# Mutational analysis of a nanobody designed against SepF

The target was the archaeal cell division protein SepF.

Target sequence: MVANSPQMRRIPDEQFFDLRNWSADKAEDYGEKASMLVHTMMLSKAEQVNQITTELHDGNIILIDFTPLTSDQETLHKILAELERAVADVDGDLVGVSQKWIVITPKSVRVSRKKLAL

Starting nanobody, numbered sequentially along the chain: EVQLLESGGGEVQPGGSLRLSCAASGFPLSYYAMSWYRQAPGKQREWVSTISVSDSTKYAESVKGRFTISRDNAKNTLYLQMSSLRAEDTAVYYCARGGLGRSRIDEDDIEVWGQGTLVTVKP

Co-folded model of the target and the binder:
């Protein structure tokens, strides 16, 4: 039943609101906009790119472990090129870290290349 | 071990051409934005050109129309085709690896530098 389930307000965190409608509304209360999320994932298949680009367009940061694809250079290259295009579309950033991780960020977020003290 | 090794430098007459090569080892070139920089004697190093992971290219205004950046991912090698060379192009040319995926011209984005190859345009 229930198209309108009242429990939709799962709040793991004070700032987590209903992200589905966040951008609909320039309207009102822009102060109620959803919090930014940082997702982590393991990248093993090309079809996962669609999920990454969806999260990127939703204004979220994704940390991607690409270790499963290090033996498949063609697939990883194609994915990186596709992600680079997606990042350009939203004016975000895409950065590899430590040979294991990719960080991809939305508009107005940049990954600093200057390392803080190791 | 990650390395970039430039070659193809040398002496050339004004108006001449050279092709610089940069052999990458220890990483797949195709994963990275790659750049050329140059440093003339007594000057600061300056950006010349960048090619992105998706092969989008950008050039400094001073070289636009005369230089072409390209790469061959199967050979893991970056190239700079230089033509219509001028005295002001005399410099040590450096291959540089940028960040994964993103095209950048800011030197702060460079993670790996080559040792350089000297290009001299004779008067």
């Amino acid at each position: 039943m229930v198209a309108n389930s009242p429990q939709m307000r799962r709040i793991p965190d004070e700032q987590f609101f209903d992200l589905r409608n966040w951008s609909a509304d320039k309207a009102e209360d822009y102060g109620e906009k959803a919090s930014m999320l940082v997702h982590t994932m393991m990248l093993s298949k090309a079809e996962q790119v669609n999920q990454i680009t969806t999260e990127l367009h939703d204004g979220n940061i994704i940390l991607i472990d690409f270790t499963p694809l290090t033996s498949d250079q063609e697939t990883l290259h194609k994915i990186l090129a596709e992600l680079e295009r997606a990042v350009a579309d939203v004016d975000g950033d895409l950065v590899g870290v430590s040979q294991k991780w990719i960080v991809i960020t939305p508009k107005s977020v940049r990954v600093s290349r200057k390392k803080l003290a190791l | 071990e990650v390395q970039l090794l430039e070659s193809g430098g040398g002496e050339v007459q004004p108006g001449g051409s050279l092709r610089l090569s940069c052999a990458a080892s220890g990483f797949p070139l195709s994963y990275y934005a790659m750049s050329w920089y140059r440093q003339a004697p007594g000057k600061q190093r300056e950006w010349v050109s960048t090619i992105s992971v998706s092969d989008s290219t950008k050039y400094a205004e001073s070289v636009k129309g005369r230089f072409t950046i390209s790469r061959d991912n199967a050979k893991n090698t970056l190239y700079l085709q230089m033509s219509s060379l001028r005295a002001e192009d005399t410099a040590v040319y450096y291959c540089a690896r940028g960040g994964l995926g993103r095209s950048r011209i800011d030197e702060d984005d460079i993670e790996v530098w080559g040792q350089g190859t000297l290009v001299t345009v004779k008067p």

All structures and binding outcomes described here were predicted by computation, and none was measured.

## 1. Y31F

Y31F, in CDR1, left predicted binding essentially unchanged. Phenylalanine lay against the target's helical residues Q73, L76, H77 and L80 just as tyrosine had, suggesting that the hydroxyl added little to the ring's packing. The starting nanobody remained the working design.

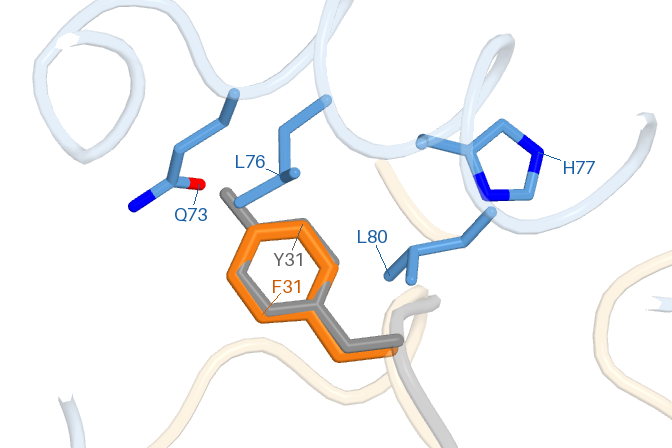
Y31F beside target Q73, L76, H77 and L80, with the old side chain gray, the new one orange and target residues blue. Only one of the repeated predictions is pictured each time, with dashes for its possible hydrogen bonds; the text goes by what most predictions agree on, which may be fewer bonds.

## 2. L100Y

The CDR3 mutation L100Y reduced predicted binding and was discarded. Leucine had rested on the target's strand residues G96 and I102, whereas the mutant could not be placed reliably on SepF. The longer, more rigid tyrosine may have fitted poorly there.

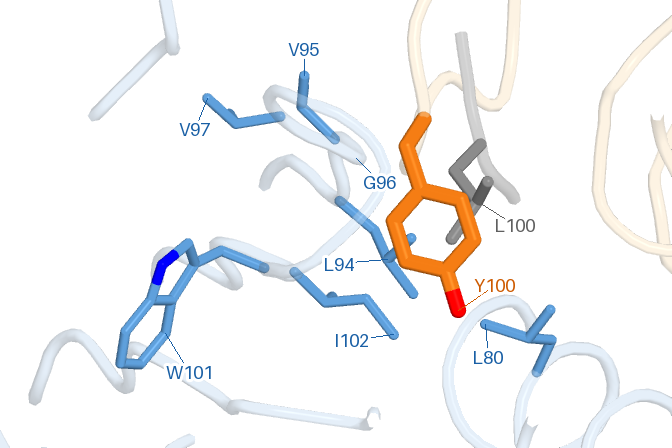
L100Y, overlaid on the earlier pose, near target V95, G96, V97 and I102.

## 3. G101F

G101F, also in CDR3, gave a predicted gain and entered the working design. Glycine had only grazed target L94, but phenylalanine reached F66, L80, V95, G96 and I102, a largely hydrophobic patch spanning helix and strands. Burying the ring there probably drove the gain.

The neighbouring binder residues also engaged. L100 met target Q99, R102 hydrogen-bonded to the backbone of target V111, and S103 formed a main-chain hydrogen bond with target L94.

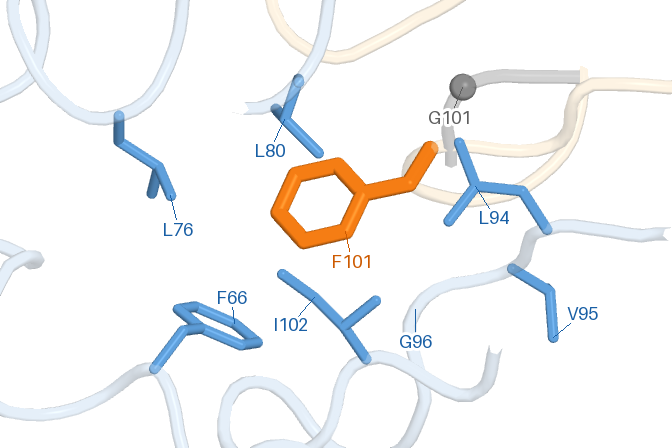
G101F among target F66, L80, L94, V95, G96 and I102.

## 4. Y31F/V53L/R104N

Y31F/V53L/R104N came out ahead in the prediction and became the working design. Binder Y31 had by now been touching only target Q73 and L76, and F31 recovered H77 and L80. In CDR2, L53 kept valine's backbone hydrogen bond to target E84 but leaned on E84 instead of L80.

In CDR3, R104 had made a salt bridge with target D91 and a hydrogen bond to the G92 backbone, while lying against the positive R110. Neutral N104 traded these for a backbone hydrogen bond to target R113. Relief of charge repulsion may have helped, although no single mutation could be credited.

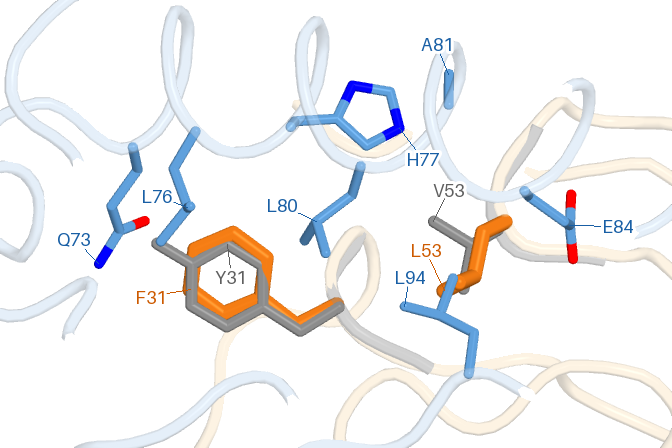
Y31F and V53L with target Q73, L76, H77, L80 and E84.

## 5. S30R/S103A/I105L

S30R/S103A/I105L produced a large predicted loss and was rejected. The nanobody adopted a different pose, in which CDR1 residue 30 left target H77 and formed a salt bridge with E84. In CDR3, residue 103 exchanged its contacts with target E84 and L94 for packing against R113, while residue 105 had no stable contact before or after. The new salt bridge evidently did not compensate for the rearrangement, whose cause could not be isolated.

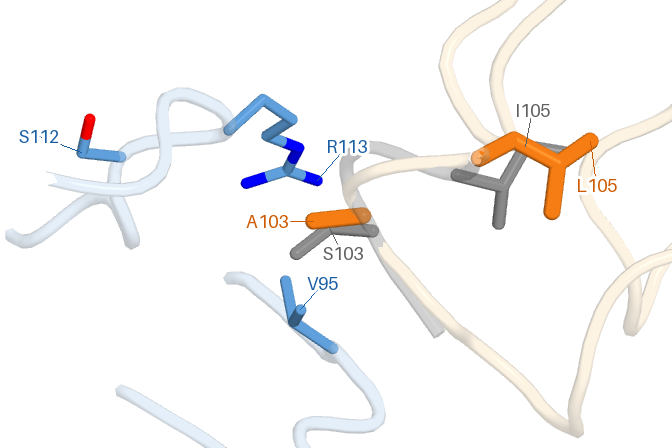
S103A and I105L near target V95, S112 and R113, with the earlier binder overlaid on the new pose.

## 6. S103A

With S103A alone, predicted binding was about the same, and serine was retained. Alanine gave up the packing against target E84 but preserved the main-chain hydrogen bond with L94, which requires no hydroxyl. This mutation was therefore unlikely to explain the preceding loss by itself.

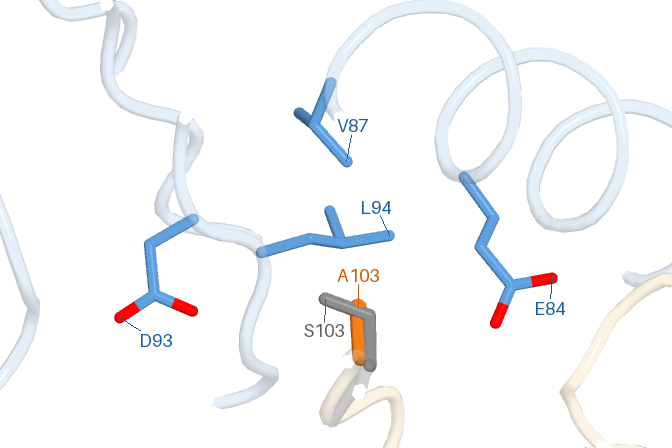
S103A beside target E84, V87, D93 and L94.

## 7. L53Y

L53Y made predicted binding much weaker and was not kept. Tyrosine touched target L80 but lost leucine's packing and backbone hydrogen bond with E84. Binder S52 and the S54 backbone also lost hydrogen bonds to E84, and binder S30 left target H77. The bulky ring probably displaced CDR2 from the glutamate that anchored it.

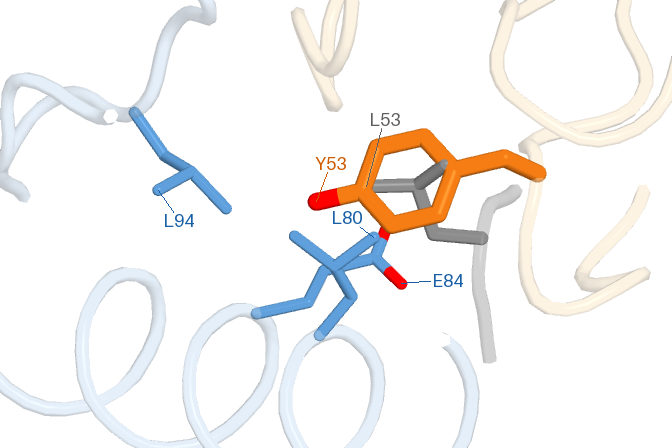
L53Y with target L80, E84 and L94.

## 8. F101G

The reversion F101G caused a large predicted loss, so phenylalanine stayed. Without the ring that had covered target F66, L80, V95, G96 and I102, no dependable binding mode emerged. Together with the earlier forward mutation, this pointed to binder F101 as a principal hydrophobic anchor.

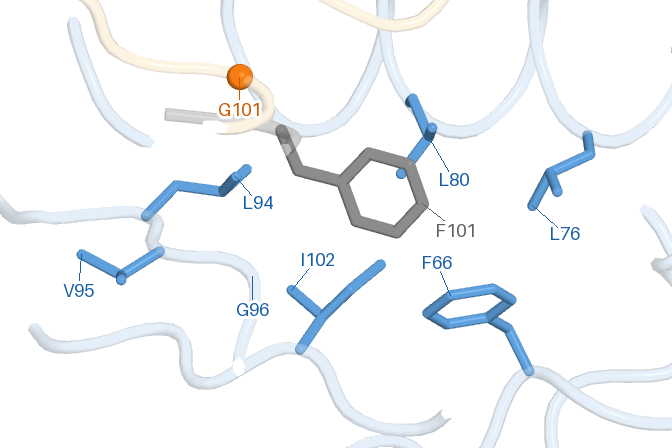
F101G among target F66, L80, V95, G96 and I102.

## 9. L53N/S54D

The L53N/S54D mutant fell behind the working design in the prediction and was dropped. Both original residues had hydrogen-bonded to target E84, and S54 had also touched target A81. The mutant bound in another pose, with neither position in lasting contact. Repulsion between aspartate and target E84 was a plausible cause, though the loss of leucine's packing may have contributed.

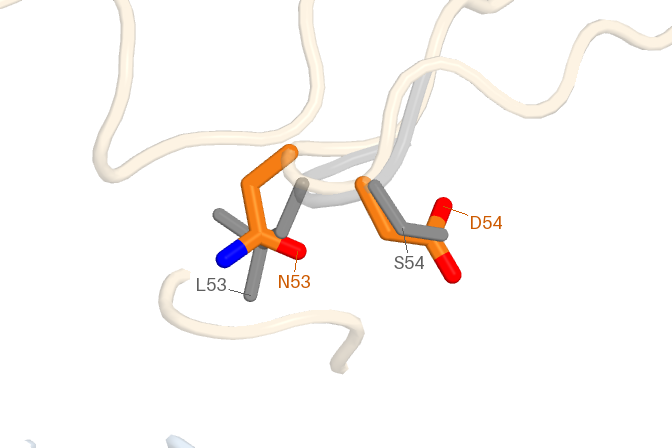
L53N and S54D, with the earlier binder overlaid on the new pose.

## 10. F101I

Predicted binding was weaker with F101I, which was not adopted. Isoleucine still reached target F66, L80 and I102, added L94 and made a main-chain hydrogen bond with G96, but no longer packed against V95 or G96. Binder R102 lost its links to target D93 and V111, although binder S54 and S103 gained contacts. Hydrophobicity alone seemed insufficient, as a branched side chain probably filled this patch less well than a broad, flat ring.

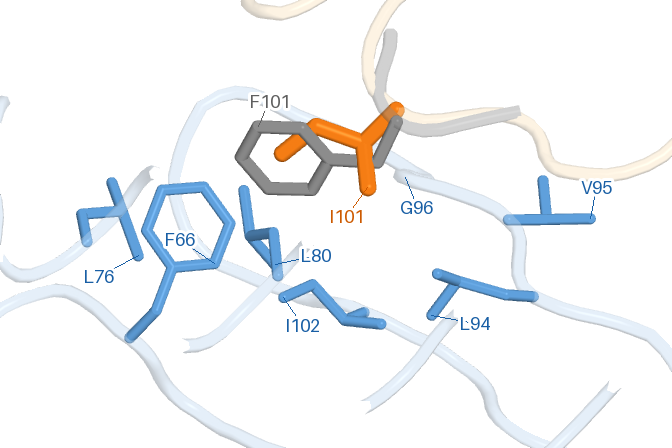
F101I among target F66, L80, L94, G96 and I102.

## 11. L53W/R102V

L53W/R102V sharply reduced predicted binding and was set aside. Tryptophan contacted target L80, A81 and E84, but the hydrogen bonds from binder residues 52 and 53 to E84 disappeared, as they had with tyrosine.

Binder R102 had formed a salt bridge with target D93, bonded to the V111 backbone and lain against V95 and R113. Valine, short and uncharged, merely brushed the latter pair. Either mutation could have accounted for the loss, which new contacts from binder S30 and L100 did not offset.

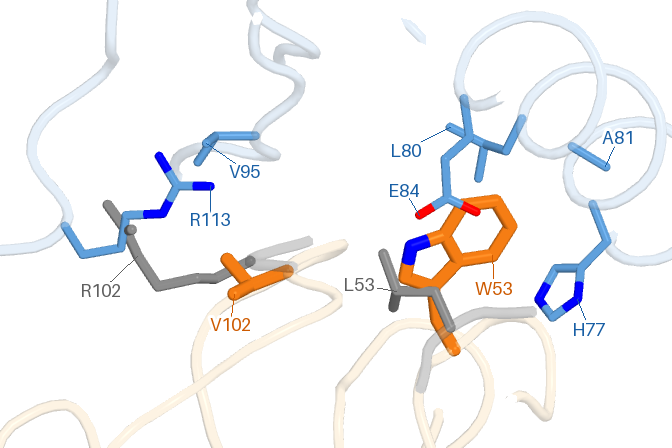
L53W and R102V near target L80, A81, E84, V95 and R113, with the earlier binder overlaid on the new pose.

## 12. F31R

F31R came out far behind in the prediction, leaving the working design as it was. Phenylalanine had covered target Q73, L76, H77 and L80, and the arginine mutant yielded no trustworthy complex. A flexible, charged side chain was presumably ill suited to the leucines on this helix face.

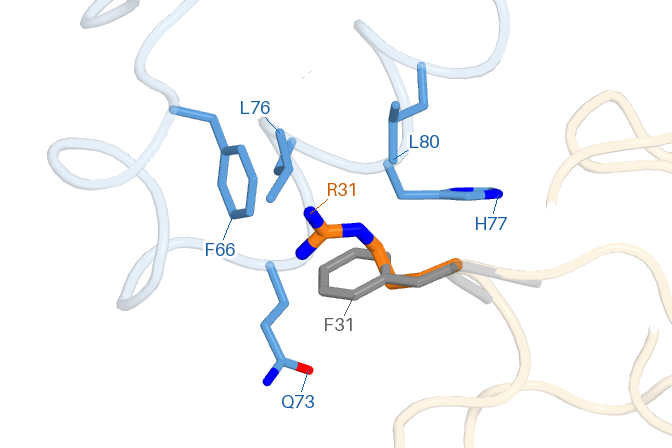
F31R, overlaid on the earlier pose, near target Q73, L76, H77 and L80.

## 13. L100D/F101Y/R102K

For L100D/F101Y/R102K, predicted binding was much weaker, and the mutant was discarded. It had no reliable pose, so explanation rested on the original contacts. Aspartate put a charge where leucine had met target G96 and Q99, and tyrosine brought a hydroxyl to the hydrophobic patch. Lysine kept the positive charge but lacked the guanidinium group that may have bridged target D93 and V111. These effects could not be separated.

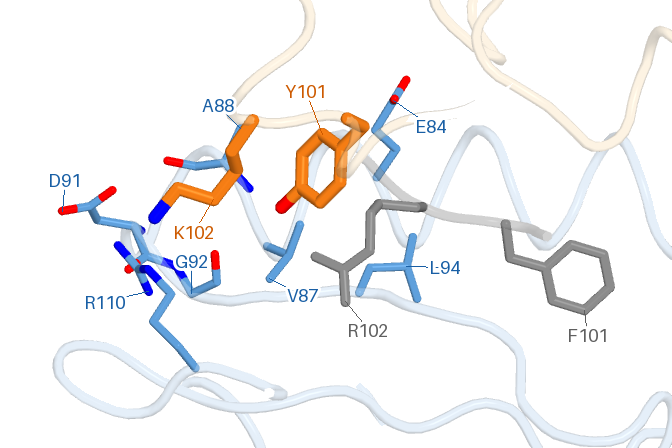
F101Y and R102K, overlaid on the earlier pose, near target E84, V87, D91, L94 and R110.

## 14. F31M

F31M led to a predicted loss and was not carried forward. Methionine maintained contact with target Q73, L76 and H77 but not L80, while binder S103 gained a hydrogen bond to the target L94 backbone. The loss was milder than with arginine, suggesting that a nonpolar chain could partly replace an aromatic ring here.

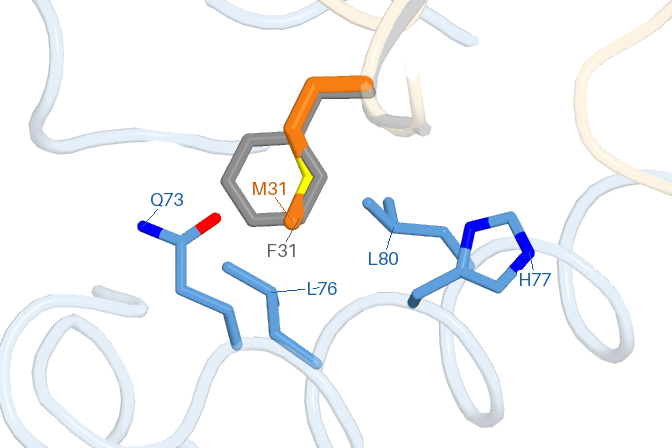
F31M beside target Q73, L76, H77 and L80.

## 15. S30R/G99P

S30R/G99P improved predicted binding, and both mutations joined the working design. R30 preserved serine's packing against target H77 and added a backbone hydrogen bond to it, along with a salt bridge to E74. In CDR3, G99 had made no stable contact and P99 only skimmed target V95, so any benefit from proline may have come from stiffening the loop. Binder L53 shifted its packing from target E84 to L80.

The salt bridge offered a plausible explanation, but neither mutation was tested alone. S30R had also been present in the large loss of mutant 5, where it had different companions and met target E84 in another pose.

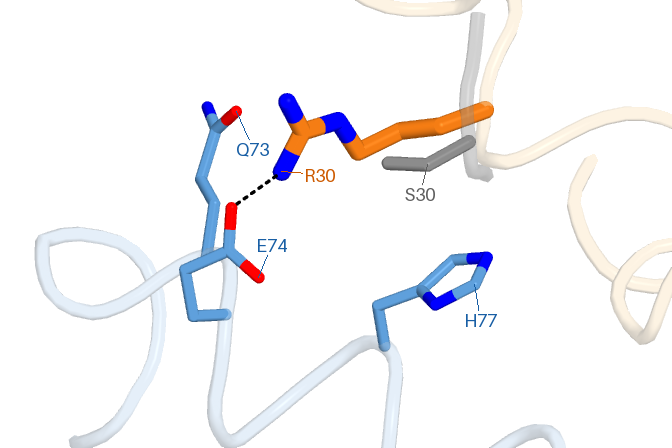
S30R beside target Q73, E74 and H77.

## 16. L53V/L100Y/F101G

L53V/L100Y/F101G gave a large predicted loss and was rejected. No convincing complex was obtained. Valine at binder position 53 had been compatible with the starting pose, whereas L100Y and F101G had each lowered predicted binding alone. Disruption of CDR3 packing around target G96 and the hydrophobic patch was thus the likelier cause.

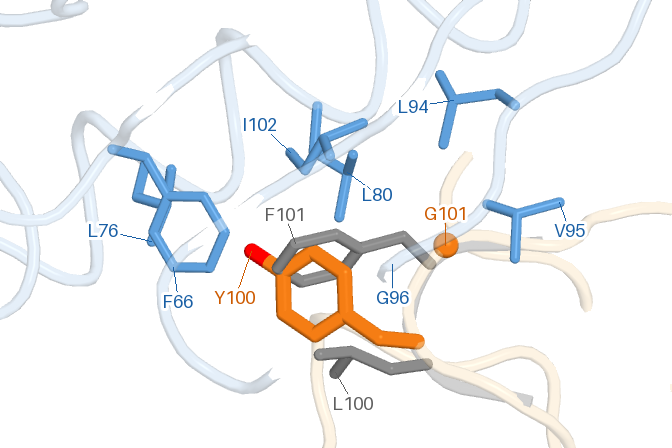
L100Y and F101G with target F66, L80, V95, G96 and I102.

## The resulting design and the preferences of SepF

Mutant 15 was the best design overall. It carried S30R/Y31F/V53L/G99P/G101F/R104N, its interface was modelled with confidence, and its predicted binding was far stronger than that of the starting nanobody.

Final sequence: EVQLLESGGGEVQPGGSLRLSCAASGFPLRFYAMSWYRQAPGKQREWVSTISLSDSTKYAESVKGRFTISRDNAKNTLYLQMSSLRAEDTAVYYCARGPLFRSNIDEDDIEVWGQGTLVTVKP

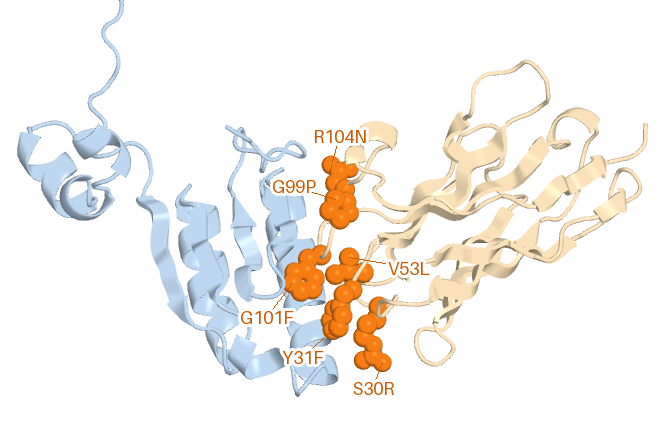
The final complex, with the target pale blue, the binder pale orange and side chains that differ from the start as orange spheres.

The predictions most clearly favored phenylalanine at binder position 101, seated among target F66, L80, V95, G96 and I102. They favored flanking it with leucine at 100, against target G96, and probably arginine at 102, reaching target D93 and V111. Along the target helix, they favored an aromatic ring at binder position 31 and a compact CDR2, with serines at 52 and 54 and a moderate aliphatic residue at 53 preserving hydrogen bonds to target E84. Arginine at 30 facing target E74, proline at 99 and asparagine at 104 were supported only in combinations.

The changes to avoid, on these predictions, were glycine or isoleucine at 101, tyrosine at 100, arginine or methionine at 31, bulky aromatics at 53 and, more tentatively, an acidic residue next to target E84.